The target is a bacterial DUF1844 domain-containing protein.

Target sequence: MAKEGKEHFISILLALHTAAMQHMGKIKNPLTGNIQKNLQAAKETIDTLEAIRVRCEGNLDTEEDKFINNLLTELRLNFVQEKEEEEKTEEKVDKPEKEIKEEEPKKESEVKGEKKEEKKNKKRNTKKDNG

Starting binder: QSFEEVRRMIEEAIRNGSKSQRRQLRTMLSVLNLLEQIEDLVESVEFYIDEYRGGEYRFRFTLKNTGFVREFFARDDQ

Folding the sequences together gives this model.
Amino acid sequence: MAKEGKEHFISILLALHTAAMQHMGKIKNPLTGNIQKNLQAAKETIDTLEAIRVRCEGNLDTEEDKFINNLLTELRLNFVQEKEEEEKTEEKVDKPEKEIKEEEPKKESEVKGEKKEEKKNKKRNTKKDNG
Amino acid sequence: QSFEEVRRMIEEAIRNGSKSQRRQLRTMLSVLNLLEQIEDLVESVEFYIDEYRGGEYRFRFTLKNTGFVREFFARDDQ
């Protein structure tokens, strides 16, 4: 009776929940074993879950509806908390912008297998116009 | 392992774990709470401590009929 698609639907919601929690530093990255926070990615993931909820509105059974709303409620509370912590820390550190836009390290895809020279000391850097 | 048994074990681990482990353990408990709402779709939940790796806690769940599996760990990295 309709149980078949439900499990796959729930698995998508859980995958997004897990990804958002990882982006908020609540789950360690399984490949590195470390916490890697990226609140912009967390926000995007939460917004994706919300978009799914809206698009499915009226088509979810009671269990599904309650579940996705509980996921979103939990994620939003965690996101606000992490965002406030980030903003407090940035306000105390007066480093206006030691970072250039992140558009310079672009060709990270085929740097002829030569990783070693530090990640980017290549600042600019290397006008080797033949690369 | 039943949900109630896993919950009790995670709660005990939260009381006994290091500060760095507790954040991960609370996340595991949160996930367990969510899974309980859809318990009829959950195939298994499992929680244990790997004492041979310095007391690392592990939580895993699977969903019925999908092959969906997630595993979490809480390692003392202080």

All structures and binding changes described here are a computational model's predictions, not experimental observations.

What does Val31→Thr do in the binder's second helix? Predicted binding is improved, so this mutant becomes the parent, the design on which further edits are made. Both side chains only graze the target's His17, but binder Thr27 now rests against target Met21, and binder Arg23 hydrogen-bonds to the target backbone at Met24. The benefit may be indirect.

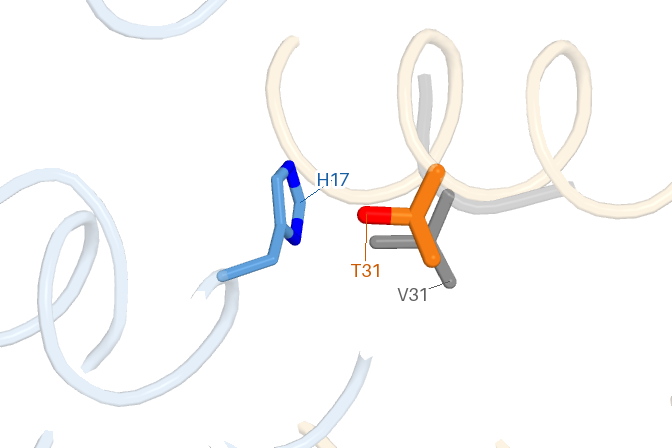
Val31→Thr beside target His17, with the old side chain gray, the new one orange and target residues blue. The close-ups each come from a single predicted structure, whose polar contacts are dashed; the text counts only contacts that most of the models share.

How does Gln24→Asn/Leu63→Ala/Asn65→Lys fare? It ranks better and is carried forward. Asn24 hydrogen-bonds to target Lys26, whereas Gln24 lay against target Lys28. Ala63 gives up leucine's contacts with target Glu7 and Leu14, and Lys65 replaces a backbone hydrogen bond to that glutamate with a salt bridge. The binder shifts, its Thr27 now bonding to the target's Lys26 and Asn78 side chains. No single edit can be credited.

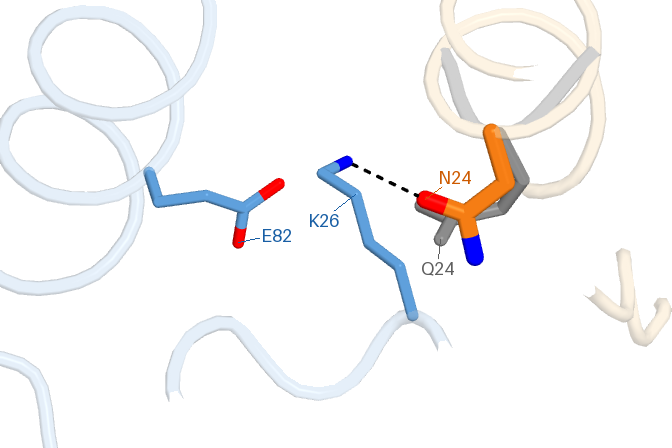
Gln24→Asn with target Lys26 and Glu82.

What follows from Tyr48→Ser in the first strand? The mutant ranks far worse, and the model cannot place it reliably. Tyr48 has no lasting contact with the target, so its ring may instead support the binder's own fold.

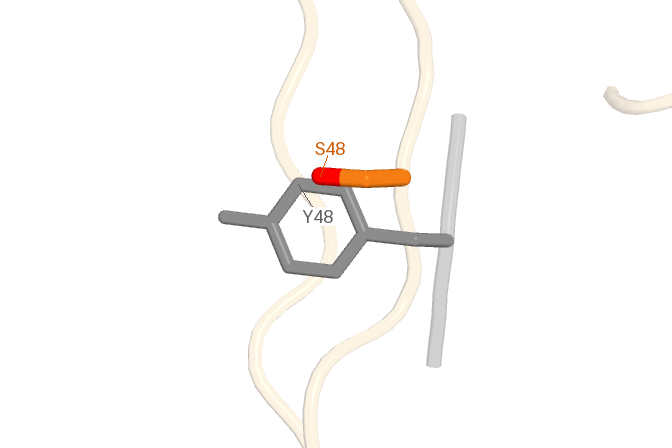
Tyr48→Ser, with no target residue close enough to draw.

Where does Ser2→Thr/Lys65→Ala/Arg70→Ala stand? It is superior by the score and becomes the parent. Position 2 stays off the interface, Ala65 touches target Glu7 without the salt bridge, and Ala70 lies against target Thr18 as arginine did. The contacts do not explain the gain, though the salt bridge appears dispensable.

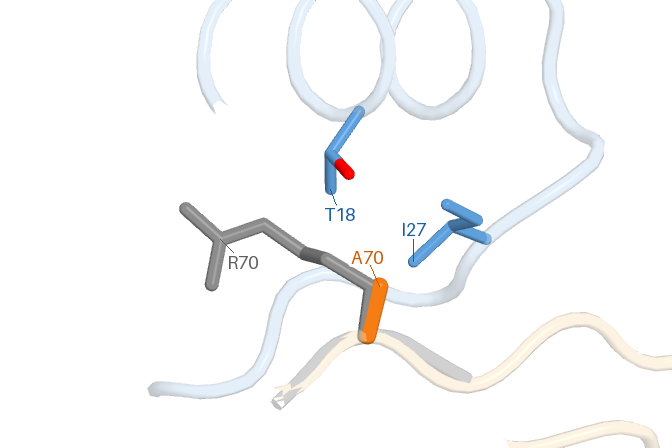
Arg70→Ala with target Thr18 and Ile27.

What does Tyr48→Ser do in this parent? It again ranks far worse, with no dependable placement on the target. The repeat strengthens the inference that this tyrosine has a structural role.

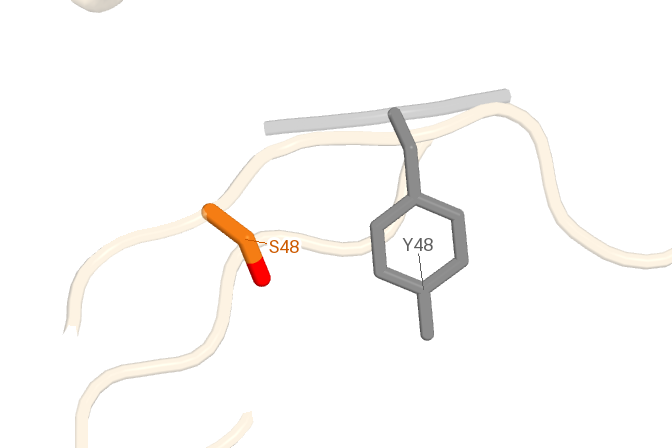
Tyr48→Ser on the updated parent, with no target residue in drawing range.

How does the loop charge reversal Arg53→Glu compare? Predicted binding is essentially unchanged, and the parent stays. Arg53 sits near the target's positively charged Lys28, but Glu53 forms no steady contact in its place. Removing that possible repulsion seems to matter little.

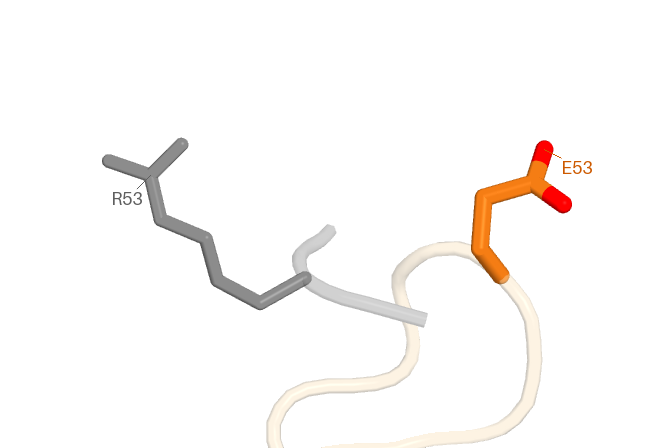
Arg53→Glu, with no target residue near enough to show.

What is the effect of Thr31→Lys? Predicted binding is greatly reduced, and the binder's placement becomes uncertain. In this parent, Thr31 nestles against target His17 and hydrogen-bonds to target Glu74. Lysine could in principle pair with the glutamate, but is probably too long for the space.

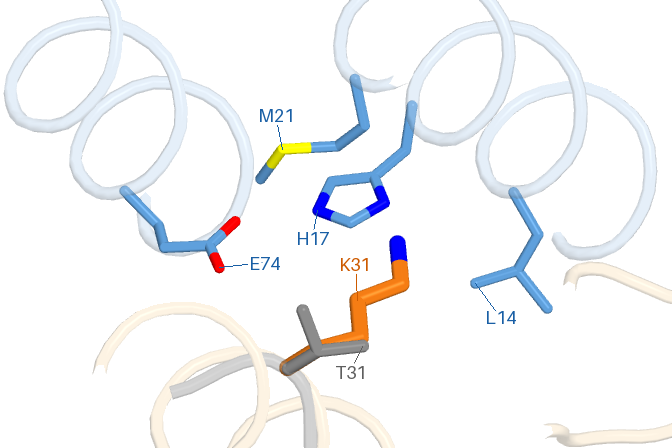
Thr31→Lys among target Leu14, His17, Met21 and Glu74.

And Asn16→Arg in the first helix? It ranks about the same and is not kept. Neither residue engages the target, which presumably leaves the added charge with little to do.

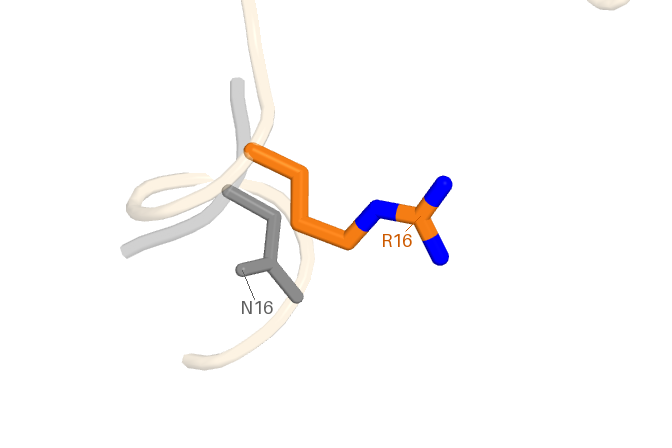
Asn16→Arg, with no target residue within drawing distance.

What happens with Glu71→Met/Phe73→Met in the third strand? The mutant is far inferior by the score. Phe73 spreads across the target's Gly25, Lys26, Ile27, Lys28 and Ile35. Met73 keeps the backbone hydrogen bond to Lys26 but packs only against Lys28. Met71 adds a backbone bond to target Lys28 where glutamate merely brushed the loop, while binder Glu56 loses its salt bridge to that lysine. Losing the broad ring is a plausible cause, though the edits are not separated.

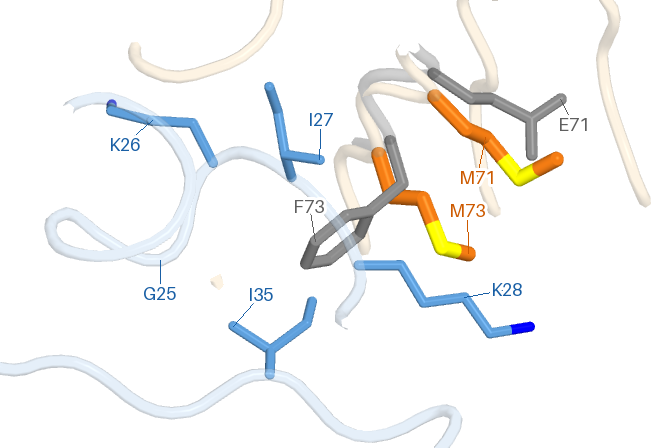
Glu71→Met/Phe73→Met beside target Gly25, Lys26, Ile27, Lys28 and Ile35.

How does the loop pair Thr2→Ser/Lys64→Glu rank? It ranks worse. Neither position holds a steady target contact before or after. Elsewhere, binder Ala70 leaves target Thr18, while binder Gln37 and Ile38 pick up target Phe67 and Ile10, respectively. These changes offer no clear explanation.

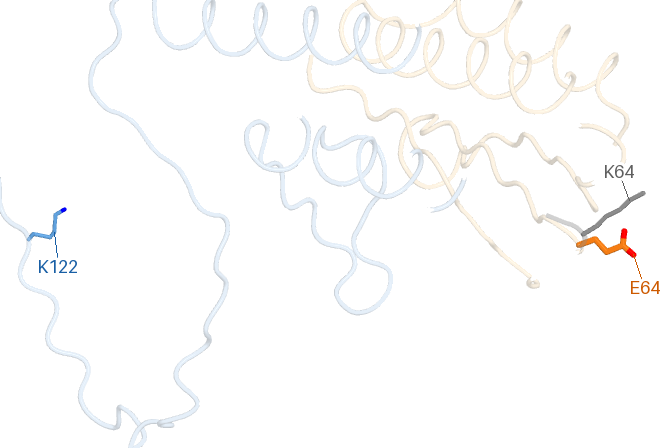
Lys64→Glu with target Lys122.

What comes of Thr27→Asp in the second helix? Predicted binding is sharply reduced. Thr27 fits against the target's Met21, Lys26 and Asn78, hydrogen-bonding to the last two. Asp27 makes a salt bridge with Lys26 but loses the other partners, and the binder shifts, breaking its Ser30 bond to target Glu74. One charge pair apparently cannot replace threonine's mix of methyl packing and hydroxyl bonding.

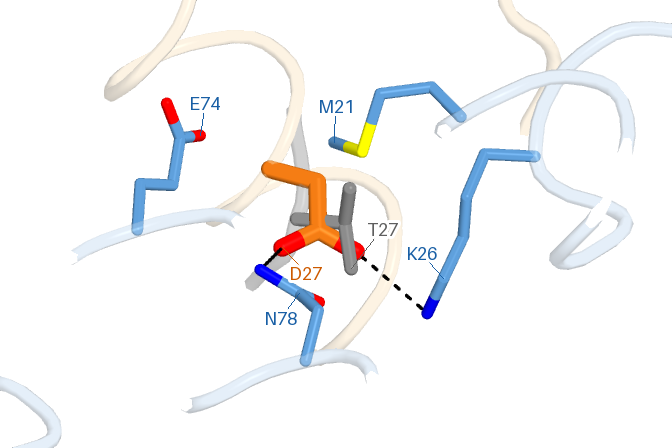
Thr27→Asp with target Met21, Lys26, Glu74 and Asn78.

How does Phe68→His/Gln78→Asn perform? It ranks better and takes over as the parent. In the third strand, His68 preserves phenylalanine's packing against target Leu14, Ala15 and Thr18, and adds a hydrogen bond to that threonine. The binder's terminal residue 78 remains out of contact. The polar ring is the likelier contributor, although it is not tested alone.

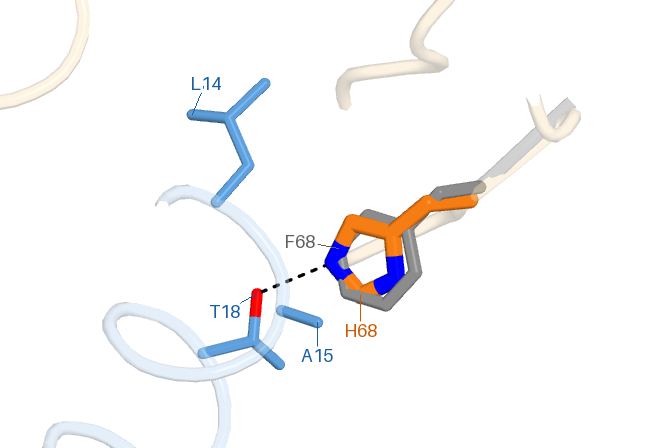
Phe68→His against target Leu14, Ala15 and Thr18.

What about Ala65→Gly/His68→Phe/Phe73→Tyr? This mutant ranks far worse. Gly65 scarcely reaches target Glu7, which alanine packed against, and Phe68 forfeits the hydrogen bond to target Thr18. Tyr73 retains phenylalanine's contacts and adds a bond to the target backbone at Gly25. That extra bond does not rescue the combination, and blame cannot be assigned to one edit.

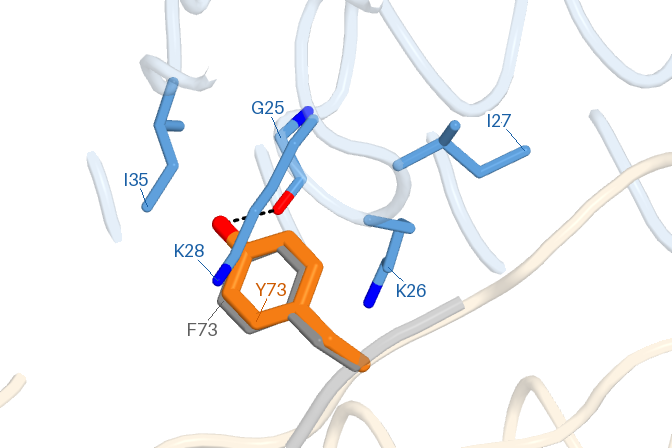
Phe73→Tyr with target Gly25, Lys26, Ile27, Lys28 and Ile35.

What does Thr27→Val/Ser30→Arg/Thr31→Tyr do along the second helix? Predicted binding is much reduced. Val27 lacks the hydroxyl that bonded to target Lys26 and Asn78, and only skims them. Arg30 turns serine's hydrogen bond with target Glu74 into a salt bridge and reaches target Leu77. Tyr31 still meets target His17 but loses threonine's bond to Glu74. Taken together, this suggests a preference for small hydroxyl-bearing side chains here.

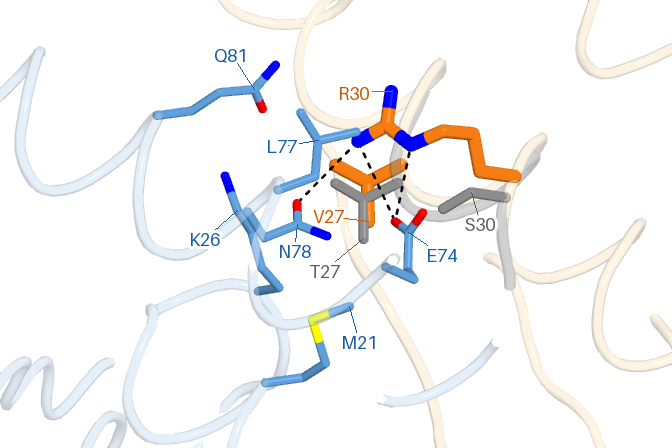
Thr27→Val/Ser30→Arg near target Met21, Lys26, Glu74, Leu77 and Asn78.

How does Phe72→Asn in the third strand compare? It is far inferior by the score. Phenylalanine covers the target's Met21, Lys26 and Ile27, whereas the smaller, polar asparagine reaches only Ile27. The binder shifts, and its Ser30 and Glu56 lose their links to target Glu74 and Lys28, respectively. The ring probably anchors the binder on this largely nonpolar patch.

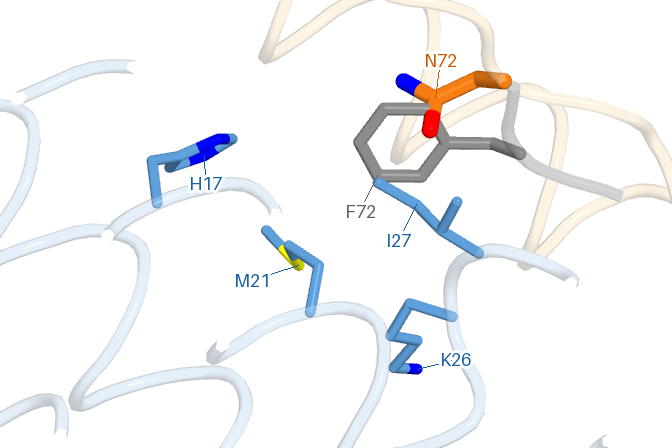
Phe72→Asn with target His17, Met21, Lys26 and Ile27.

What results from the loop edit Gly54→Glu? The mutant ranks far worse. Neither residue makes a steady target contact, so the interface gives no explanation. Glycine may allow a backbone turn that glutamate adopts poorly.

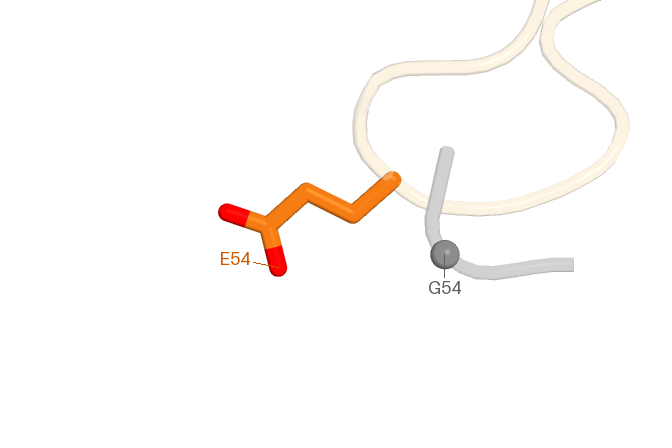
Gly54→Glu, with no target residue close enough to appear.

Where does Leu34→Phe/Glu56→Lys land? Predicted binding is greatly reduced. In the second helix, Phe34 meets the same target residues as leucine, Asn70, Leu71 and Glu74, but binder Thr31 loses its bond to Glu74. In the second strand, Lys56 abolishes the salt bridge to target Lys28. Crowding, charge reversal or both could be responsible.

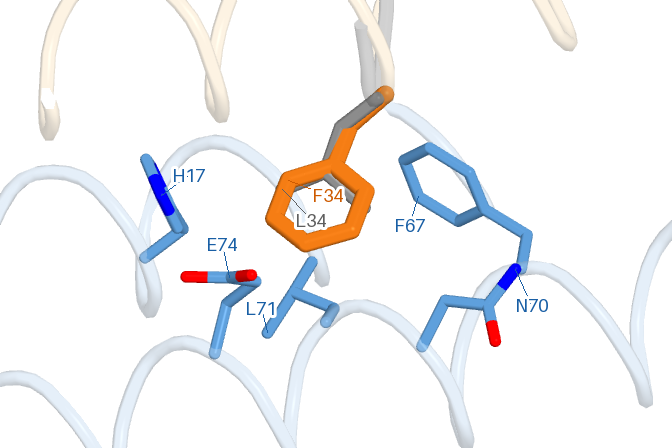
Leu34→Phe among target His17, Phe67, Asn70, Leu71 and Glu74.

The best design overall is the parent established by Phe68→His/Gln78→Asn. It ranks far better than the start, has a confidently predicted interface, and carries Ser2→Thr/Gln24→Asn/Val31→Thr/Leu63→Ala/Asn65→Ala/Phe68→His/Arg70→Ala/Gln78→Asn.

Final binder: QTFEEVRRMIEEAIRNGSKSQRRNLRTMLSTLNLLEQIEDLVESVEFYIDEYRGGEYRFRFTAKATGHVAEFFARDDN

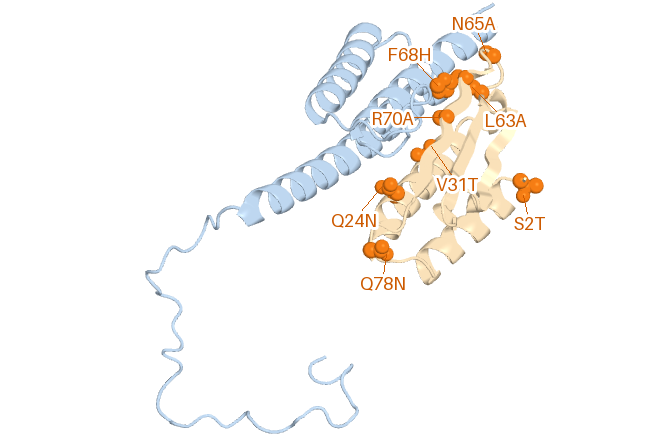
The final complex, with the target pale blue, the binder pale orange and side chains that differ from the start as orange spheres.

For this target, the predictions favor small hydroxyl-bearing residues on the binder's second helix: Thr27 against target Met21, Lys26 and Asn78, and Ser30 and Thr31 bonding to target Glu74. On the third strand, they favor broad nonpolar rings, with Phe72 over target Met21 and Ile27, and Phe73 along the target loop from Gly25 to Lys28. Support is less direct, coming from combined edits, for binder Asn24 at target Lys26, His68 at target Thr18, Leu34 at target Leu71, an acidic residue 56 at target Lys28, and small side chains at binder positions 63, 65 and 70.

The predictions argue against aspartate at binder position 27, a long side chain at 31 and a small polar one at 72, and against trading well-fitted contacts for a salt bridge. They also favor keeping the binder's Tyr48 and Gly54, which appear to matter without touching the target.